# Reshaping a nanobody against phosphoglycolate phosphatase

The starting nanobody sat against a patch of helices and loops on phosphoglycolate phosphatase from Actinomycetes, using all three CDRs.

Target: MPLTVGFDLDLTLVDSADGIMVSMTEAFRQVGVTIEPEQLLPMIGLPLDVTIRTFVPEADVHEARRIYRDLYLTMGIPGTKPLPGAVEAIDAIHAHHGTVLVVSAKIESAVRAVLTHVGLPVDDVVGERYAETKGAALRERGADVYVGDHPGDMIGARSAGVYAIGVTTGTHDAVALREAGADAVFADLLDFPYWLDDFVGNPT

Starting nanobody: QVQLQESGGGLVQPGGSLRLSCAASGTVSFKYLTGWYRQAPGKERELVASITIVGLTYYAESVEGRFTISRDNVKNTLYLQMNSLKPEDTAMYYCRDEVYGSWGQGTQVTVSS

Here is the predicted structure of the unmutated complex.
Amino acid sequence: MPLTVGFDLDLTLVDSADGIMVSMTEAFRQVGVTIEPEQLLPMIGLPLDVTIRTFVPEADVHEARRIYRDLYLTMGIPGTKPLPGAVEAIDAIHAHHGTVLVVSAKIESAVRAVLTHVGLPVDDVVGERYAETKGAALRERGADVYVGDHPGDMIGARSAGVYAIGVTTGTHDAVALREAGADAVFADLLDFPYWLDDFVGNPT
Amino acid sequence: QVQLQESGGGLVQPGGSLRLSCAASGTVSFKYLTGWYRQAPGKERELVASITIVGLTYYAESVEGRFTISRDNVKNTLYLQMNSLKPEDTAMYYCRDEVYGSWGQGTQVTVSS
């Protein structure tokens, strides 16, 4: 039986918060908007334009996006590291002859750049997806499981009928993730290989 | 589960007014970027108006000057005041909170003589 496990990228597989905050704060500053970088933390995982439009007037959104995407490659990516259990989770899936998929709100080119930088051997990538559009991507790829840190990840998995795993590695707690539809919630991905052995051994 | 309930739609003549409401329930409250979308028959959903936690608003060009978005954080309710309604405003209207990404059932607005 082919196994496909999907993951969100930011704050699920990688610790990318500081890089995103630095890059986006500078992009906003260049269009005349000053924020406290910590205001961005709970927004990591949302579509980029949702985050920009929260703080940036419509007339400046296009320019802020352009600047951010440019700065992210040089300011954001270099400090990004795998989160605990990310490598182990990927290795466990491959040990079961499974496919590792990333489905992210981030643009695909940036997803691939991050994965290359951190050295995570992901098999397939789908960018610019959120909530129900993550669900469409998961169905199209035949995902059995989706793992994420954001309520939108849980909504996406549920909309596709995919087993939803929440991780509290982002800024949303277990209650928020279960309210959004998580079937299971872990503190981090170190528990994932153990869970996967049981999941594969007791298929539903 | 995120639950959003839209209300206030109905049949109105051109030039009339309606006020839409959207209540969020459970542990979910409207946060960073919230708004109203609409979908006319055979068309894609489009963003009509939005409001952010810092009070920044956006309006689609087709409704600017006629529609006003607001929210009541105490009641956890989002509003859309629609004035000078036109037949082109006929659509199913939906509210959304971008953090949770859920859609409700919508409320029908029909502008017809």

In CDR1, Tyr32 rested on the target's Pro42 and Met43. In CDR2, Thr52 hydrogen-bonded to the backbone of target Thr54, Leu56 lay against Val56 and Pro57, and Tyr58 met Glu58. In CDR3, the backbone of Val99 hydrogen-bonded to target Tyr130.

Numbering is sequential along each chain, and every replacement is in the nanobody. All structures and changes in binding described here were computed, not measured.

## 1. V99D

Val99, with its backbone bond to target Tyr130, became a negatively charged aspartate. The mutant ranked higher and became the working design. Asp99 made the same bond, so its contacts do not explain the gain.

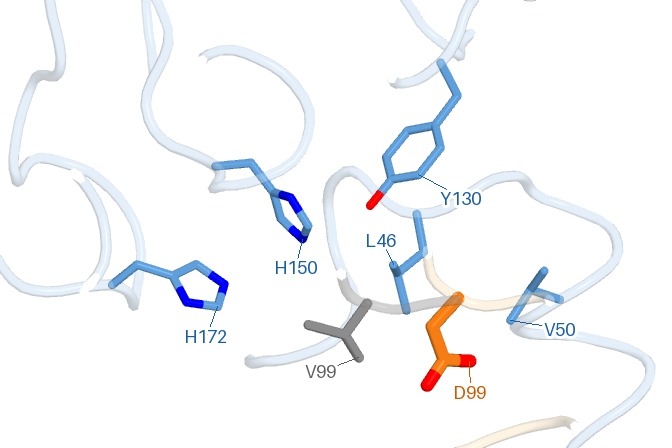
V99D near target Tyr130 and His150, with the old side chain gray, the new one orange and target residues blue. In every panel, a dashed line is a polar contact in that particular model; the text follows the consensus of the predictions, so the two can differ.

## 2. Y32L + I53H

In the working design, Tyr32 lay against the target's Met43, Leu46 and Thr54, while Ile53 only grazed Thr54. Replacing them with leucine and histidine was predicted to be very damaging, and no reliable pose emerged. Leucine may cover this largely greasy patch less well than a ring, though histidine could also be responsible.

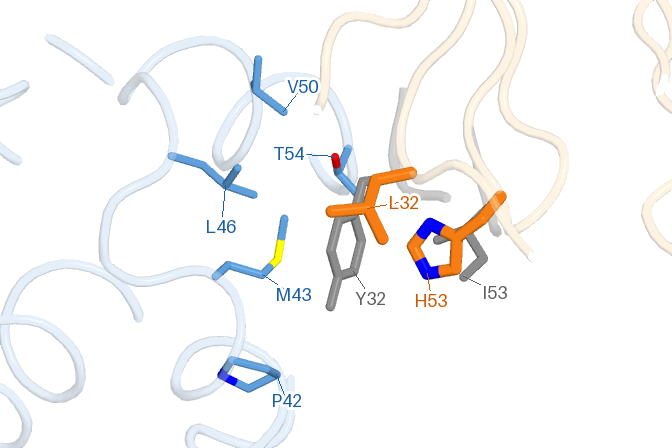
Y32L + I53H overlaid on the earlier pose, near target Met43, Leu46 and Thr54.

## 3. L33R + Y58R

Arginines replaced Leu33, which leaned on the target's Val50 and Arg53, and Tyr58, which touched its Glu58. This mutant ranked far lower, with no convincing placement. A positive charge beside target Arg53 might be repelled, but the two replacements cannot be judged separately.

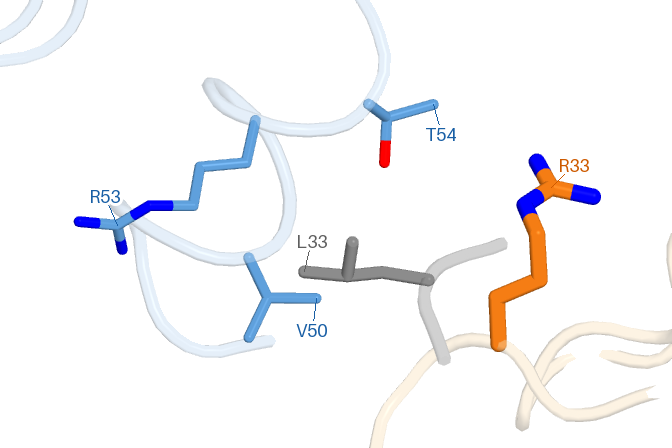
L33R beside target Val50, Arg53 and Thr54.

## 4. L56T

Leu56, nestled against the target's Val56 and Pro57, became threonine. The prediction put the mutant far behind and could not settle on a pose. A shorter, more polar side chain probably serves these nonpolar neighbours poorly.

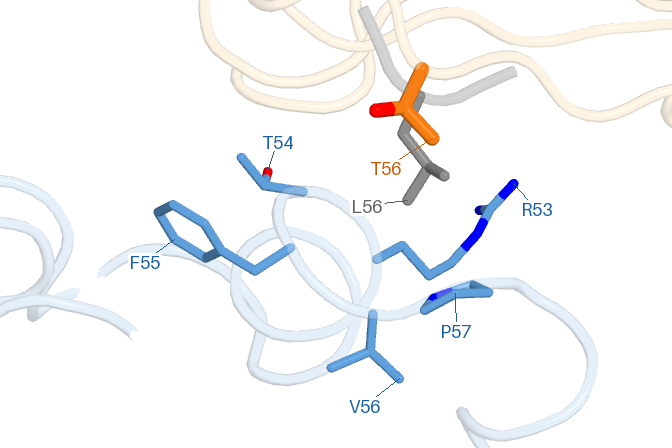
L56T overlaid on the earlier pose, near target Val56 and Pro57.

## 5. L56I + D99S

Isoleucine replaced Leu56 against target Val56 and Pro57, and serine replaced Asp99 at target Tyr130. The pair was expected to reduce affinity sharply, and the binding mode was uncertain. Isoleucine branches closer to the backbone than leucine and may fit differently, but losing the aspartate could matter as much.

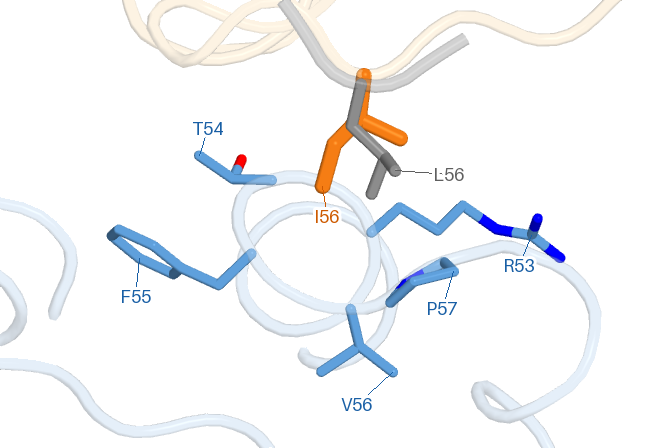
L56I beside target Phe55, Val56 and Pro57.

## 6. L56P

Proline took over Leu56's place at the target's Val56 and Pro57. The mutant ranked much lower and yielded no trustworthy complex. Proline has little reach and constrains the backbone, either of which could upset this part of CDR2.

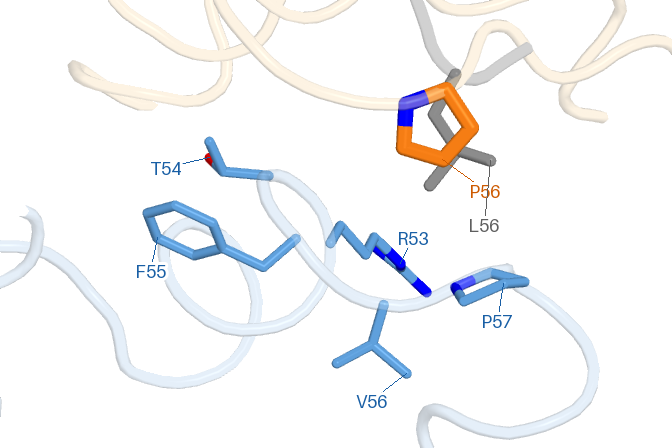
L56P beside target Phe55, Val56 and Pro57.

## 7. L33V + D99Y

Leu33, against target Val50 and Arg53, was shortened to valine, while Asp99, bonded to target Tyr130, grew into tyrosine. Much weaker binding was predicted, without a dependable pose. Lost packing at 33 and added bulk at 99 are both plausible causes.

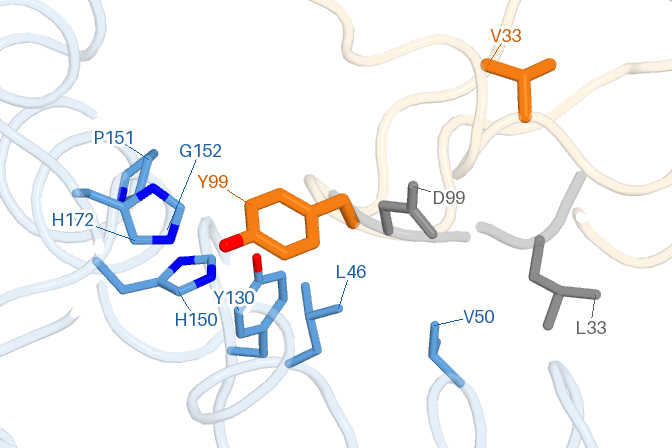
L33V + D99Y overlaid on the earlier pose, near target Val50 and Tyr130.

## 8. T52I + L56I

Isoleucines replaced both Thr52, hydrogen-bonded to the backbone of target Thr54, and Leu56, resting on target Val56 and Pro57. The mutant came out far behind in the prediction, its position unresolved. Isoleucine lacks threonine's hydroxyl, which may have cost the bond, although the change at 56 clouds that reading.

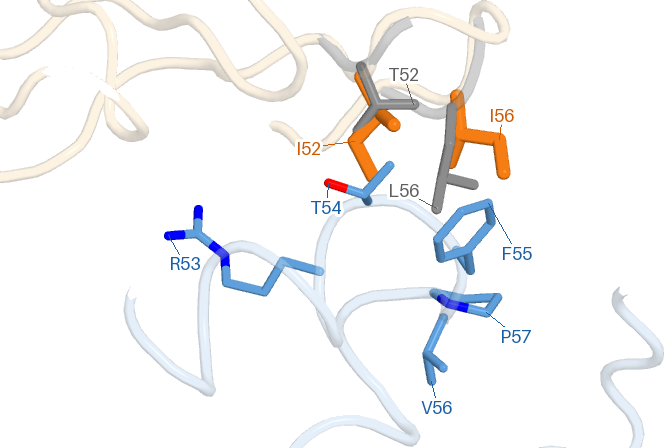
T52I + L56I overlaid on the earlier pose, near target Thr54, Val56 and Pro57.

## 9. T52L + D99G

Thr52 and Asp99, bonded respectively to the target's Thr54 and Tyr130, became leucine and glycine. This combination ranked far lower and found no credible pose. Leucine also has no hydroxyl, and glycine may loosen CDR3, so either could be at fault.

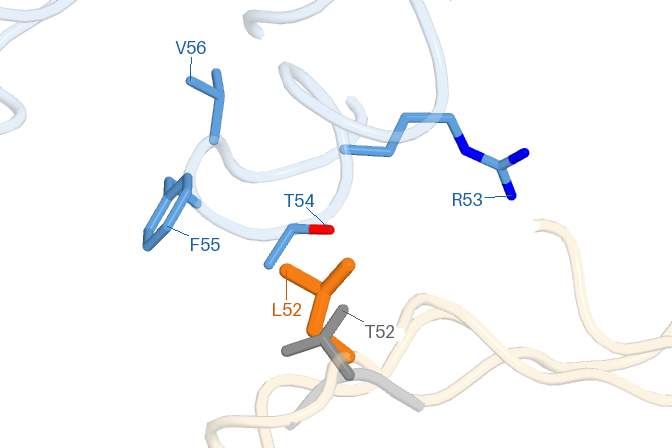
T52L overlaid on the earlier pose, near target Arg53 and Thr54.

## 10. E98S + D99G

Glu98, which just brushed target Val50, became serine, and Asp99, at target Tyr130, became glycine. A steep drop in affinity was expected, and the docking was unreliable. Stripping both negative charges from this stretch of CDR3 may have hurt, as might the extra flexibility.

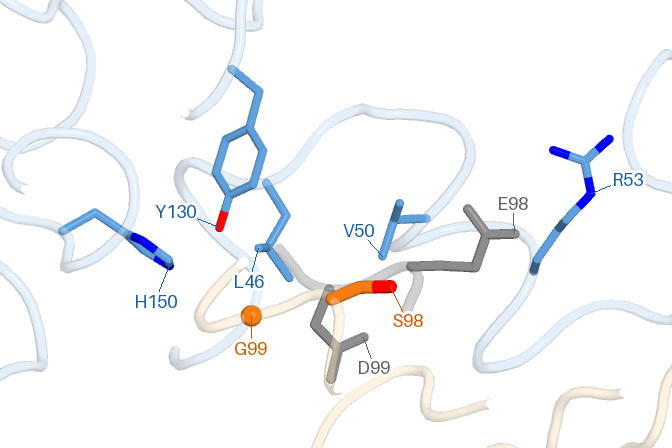
E98S + D99G near target Val50, Arg53 and Tyr130.

## 11. L56M

A flexible methionine replaced Leu56 at the target's Val56 and Pro57. The mutant ranked lower. Met56 kept those neighbours and reached target Phe55, but Thr52 lost its bond to target Thr54, and Asp99 and Tyr100 lost their contacts with target Tyr130. The longer chain seems to have fitted locally at the expense of the wider interface.

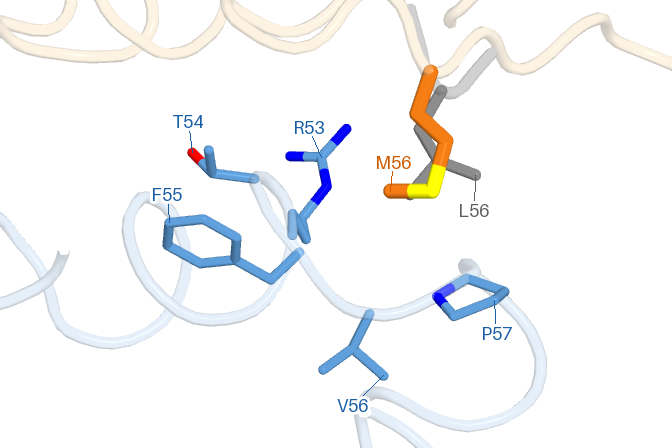
L56M beside target Phe55, Val56 and Pro57.

## 12. Y32R + Y58D

Arginine replaced Tyr32 on the target's Met43, Leu46 and Thr54, and aspartate replaced Tyr58 at its Glu58. The prediction rated the pair highly damaging and offered no firm pose. Both could be mismatches, one putting charge on a greasy surface and the other placing an acid beside an acid.

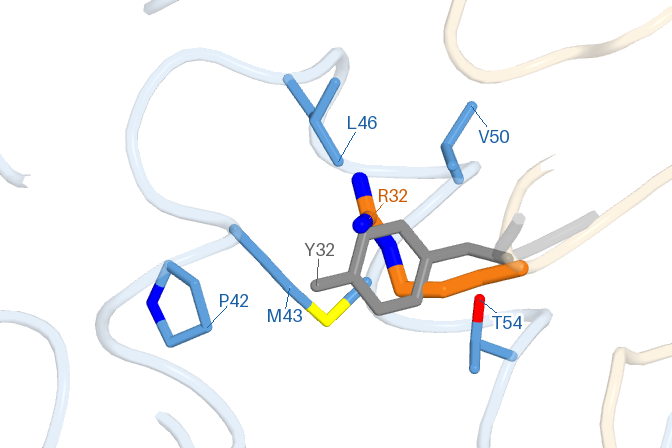
Y32R overlaid on the earlier pose, near target Met43, Leu46 and Thr54.

## 13. D99I

Asp99, whose backbone held target Tyr130, became isoleucine. The mutant ranked far lower, with no reliable binding mode. Since aspartate also beat the similarly branched valine, this position seems to prefer a small acidic side chain to a greasy one, though the backbone contact does not show why.

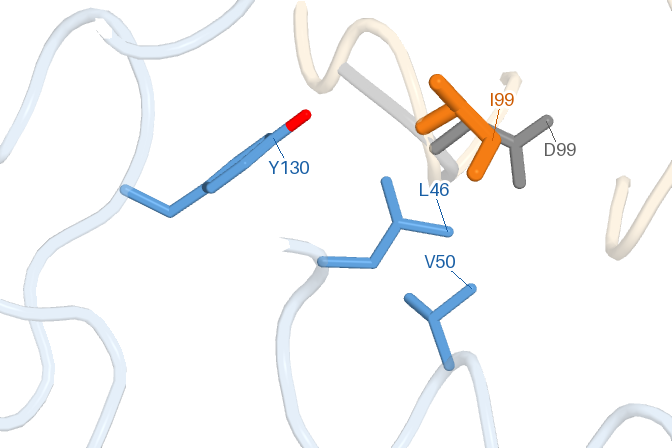
D99I overlaid on the earlier pose, near target Leu46, Val50 and Tyr130.

## 14. L33F + T52S

Leu33, on target Val50 and Arg53, became phenylalanine, and Thr52, bonded to target Thr54, became serine. The mutant was predicted to bind more weakly, and the nanobody moved. Phe33 now met the target's Leu73, Ile107, Ser109, Ala110 and Ala113, and Ser52 touched Leu73. Leu56 left target Pro57, and CDR3 let go of target Tyr130. The ring may have been too bulky for the original site, though it was not tested alone.

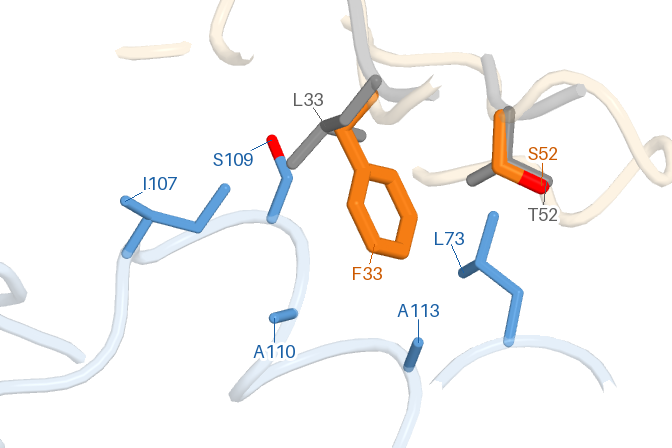
L33F + T52S near target Leu73, Ile107 and Ala110, with the old binder overlaid on the new pose.

## 15. Y32W

Tyr32, lying on the target's Met43, Leu46 and Thr54, was enlarged to tryptophan. The change was expected to reduce affinity greatly, and no pose could be trusted. Being aromatic was apparently not enough, and tyrosine's size or hydroxyl may matter.

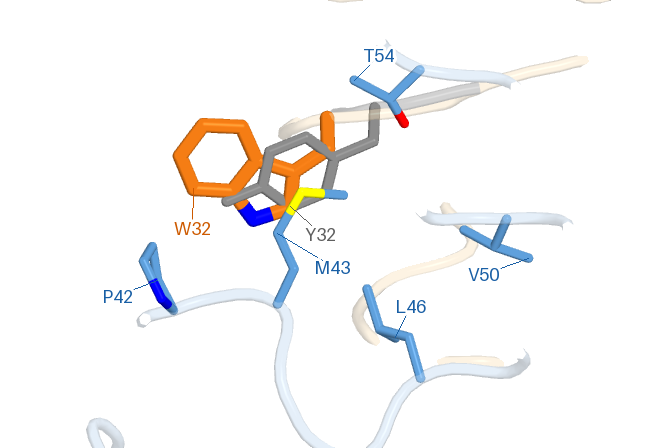
Y32W beside target Met43, Leu46 and Thr54.

## 16. T27Q + T52S

Thr27 in CDR1, in only glancing contact with target Glu179, became glutamine, while Thr52, bonded to target Thr54, became serine. The mutant came out ahead in the prediction and became the working design.

Gln27 hydrogen-bonded to the backbone of target Glu179 and lay against Glu179 and Ala180, presumably helped by its longer reach. Ser52 retained a hydroxyl and the bond to Thr54, and the nanobody's Glu98 gained a salt bridge with target Arg53. Neither replacement can take the credit alone.

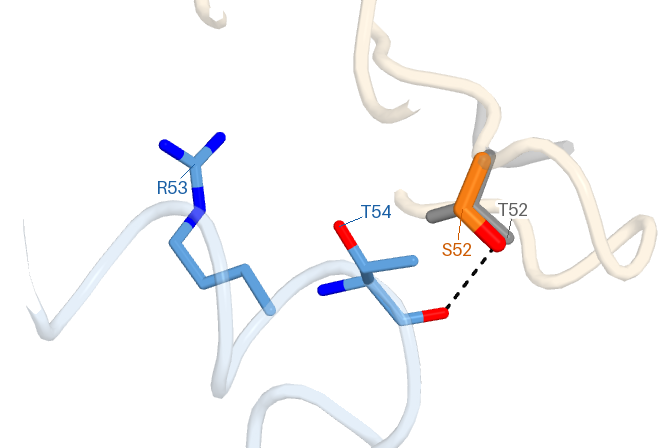
T52S beside target Arg53 and Thr54.

## 17. G101I

Gly101 in CDR3, which skimmed target Glu132, became isoleucine. The mutant ranked far lower. Ile101 pressed against the target's Ala131 and Glu132, but Leu33's contact and Glu98's salt bridge with target Arg53 disappeared, as did Tyr100's contact with target Gly152. The added bulk probably pushed the neighbouring residues out of position.

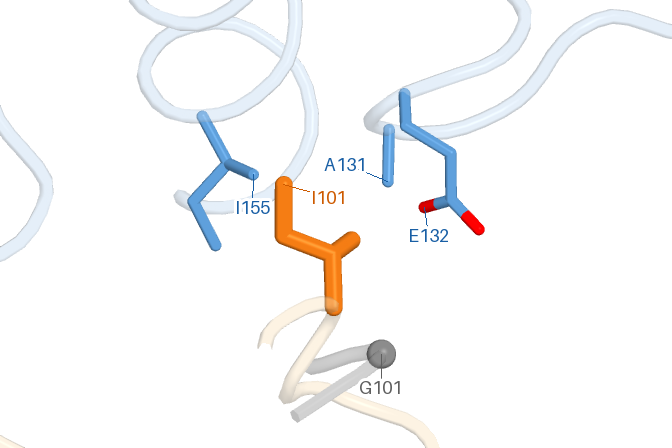
G101I near target Ala131 and Glu132, with the old binder overlaid on the new pose.

## 18. Q27P + Y58N

Proline replaced Gln27, hydrogen-bonded to target Glu179, and asparagine replaced Tyr58 at target Glu58. The mutant was predicted to bind more tightly, and both replacements were kept.

Pro27 still touched Glu179 and Asn58 still touched Glu58, yet the hydrogen bond at 27 and Glu98's salt bridge were gone. These contacts do not explain the gain. Proline may stiffen CDR1, or a small neutral amide may suit the acidic neighbour at 58.

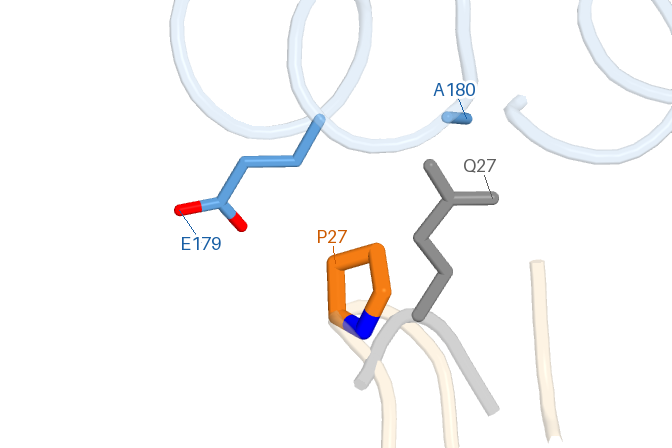
Q27P beside target Glu179 and Ala180.

## What this target wants from a binder

The best design carried T27P, T52S, Y58N and V99D. It ranked far higher than the start, and its interface was predicted with confidence.

Final nanobody: QVQLQESGGGLVQPGGSLRLSCAASGPVSFKYLTGWYRQAPGKERELVASISIVGLTNYAESVEGRFTISRDNVKNTLYLQMNSLKPEDTAMYYCRDEDYGSWGQGTQVTVSS

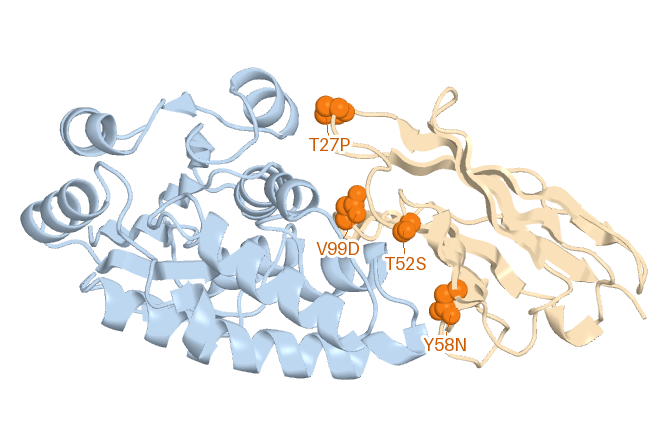
The final complex, with the target pale blue, the nanobody pale orange and the changed side chains as orange spheres.

The predictions favor a largely hydrophobic core: Tyr32 on the target's Met43 and Leu46, Leu33 on its Val50 and Arg53, and Val54 and Leu56 along its Phe55 to Pro57 stretch. Shape seems to matter, since even tryptophan at 32 and methionine at 56 fell behind. Position 52 appears to need a small hydroxyl side chain for the backbone of target Thr54.

In CDR3, they favor aspartate at 99, although its Tyr130 bond was not among the final contacts, and glycine at 101. Between them, Tyr100, never varied, spanned the target's Tyr130, His150, Pro151, Gly152 and Ile155, with the nanobody's Val28 also touching Pro151. Positions 27 and 58 look more adaptable, accepting proline by target Glu179 and asparagine by target Glu58.

The predictions argue against reshaping the core, putting greasy side chains at 99 or adding bulk at 101. Charges at 32, 33 and 58 also look risky, though they were only tried in pairs. A new local contact did not pay when established ones were lost across the interface.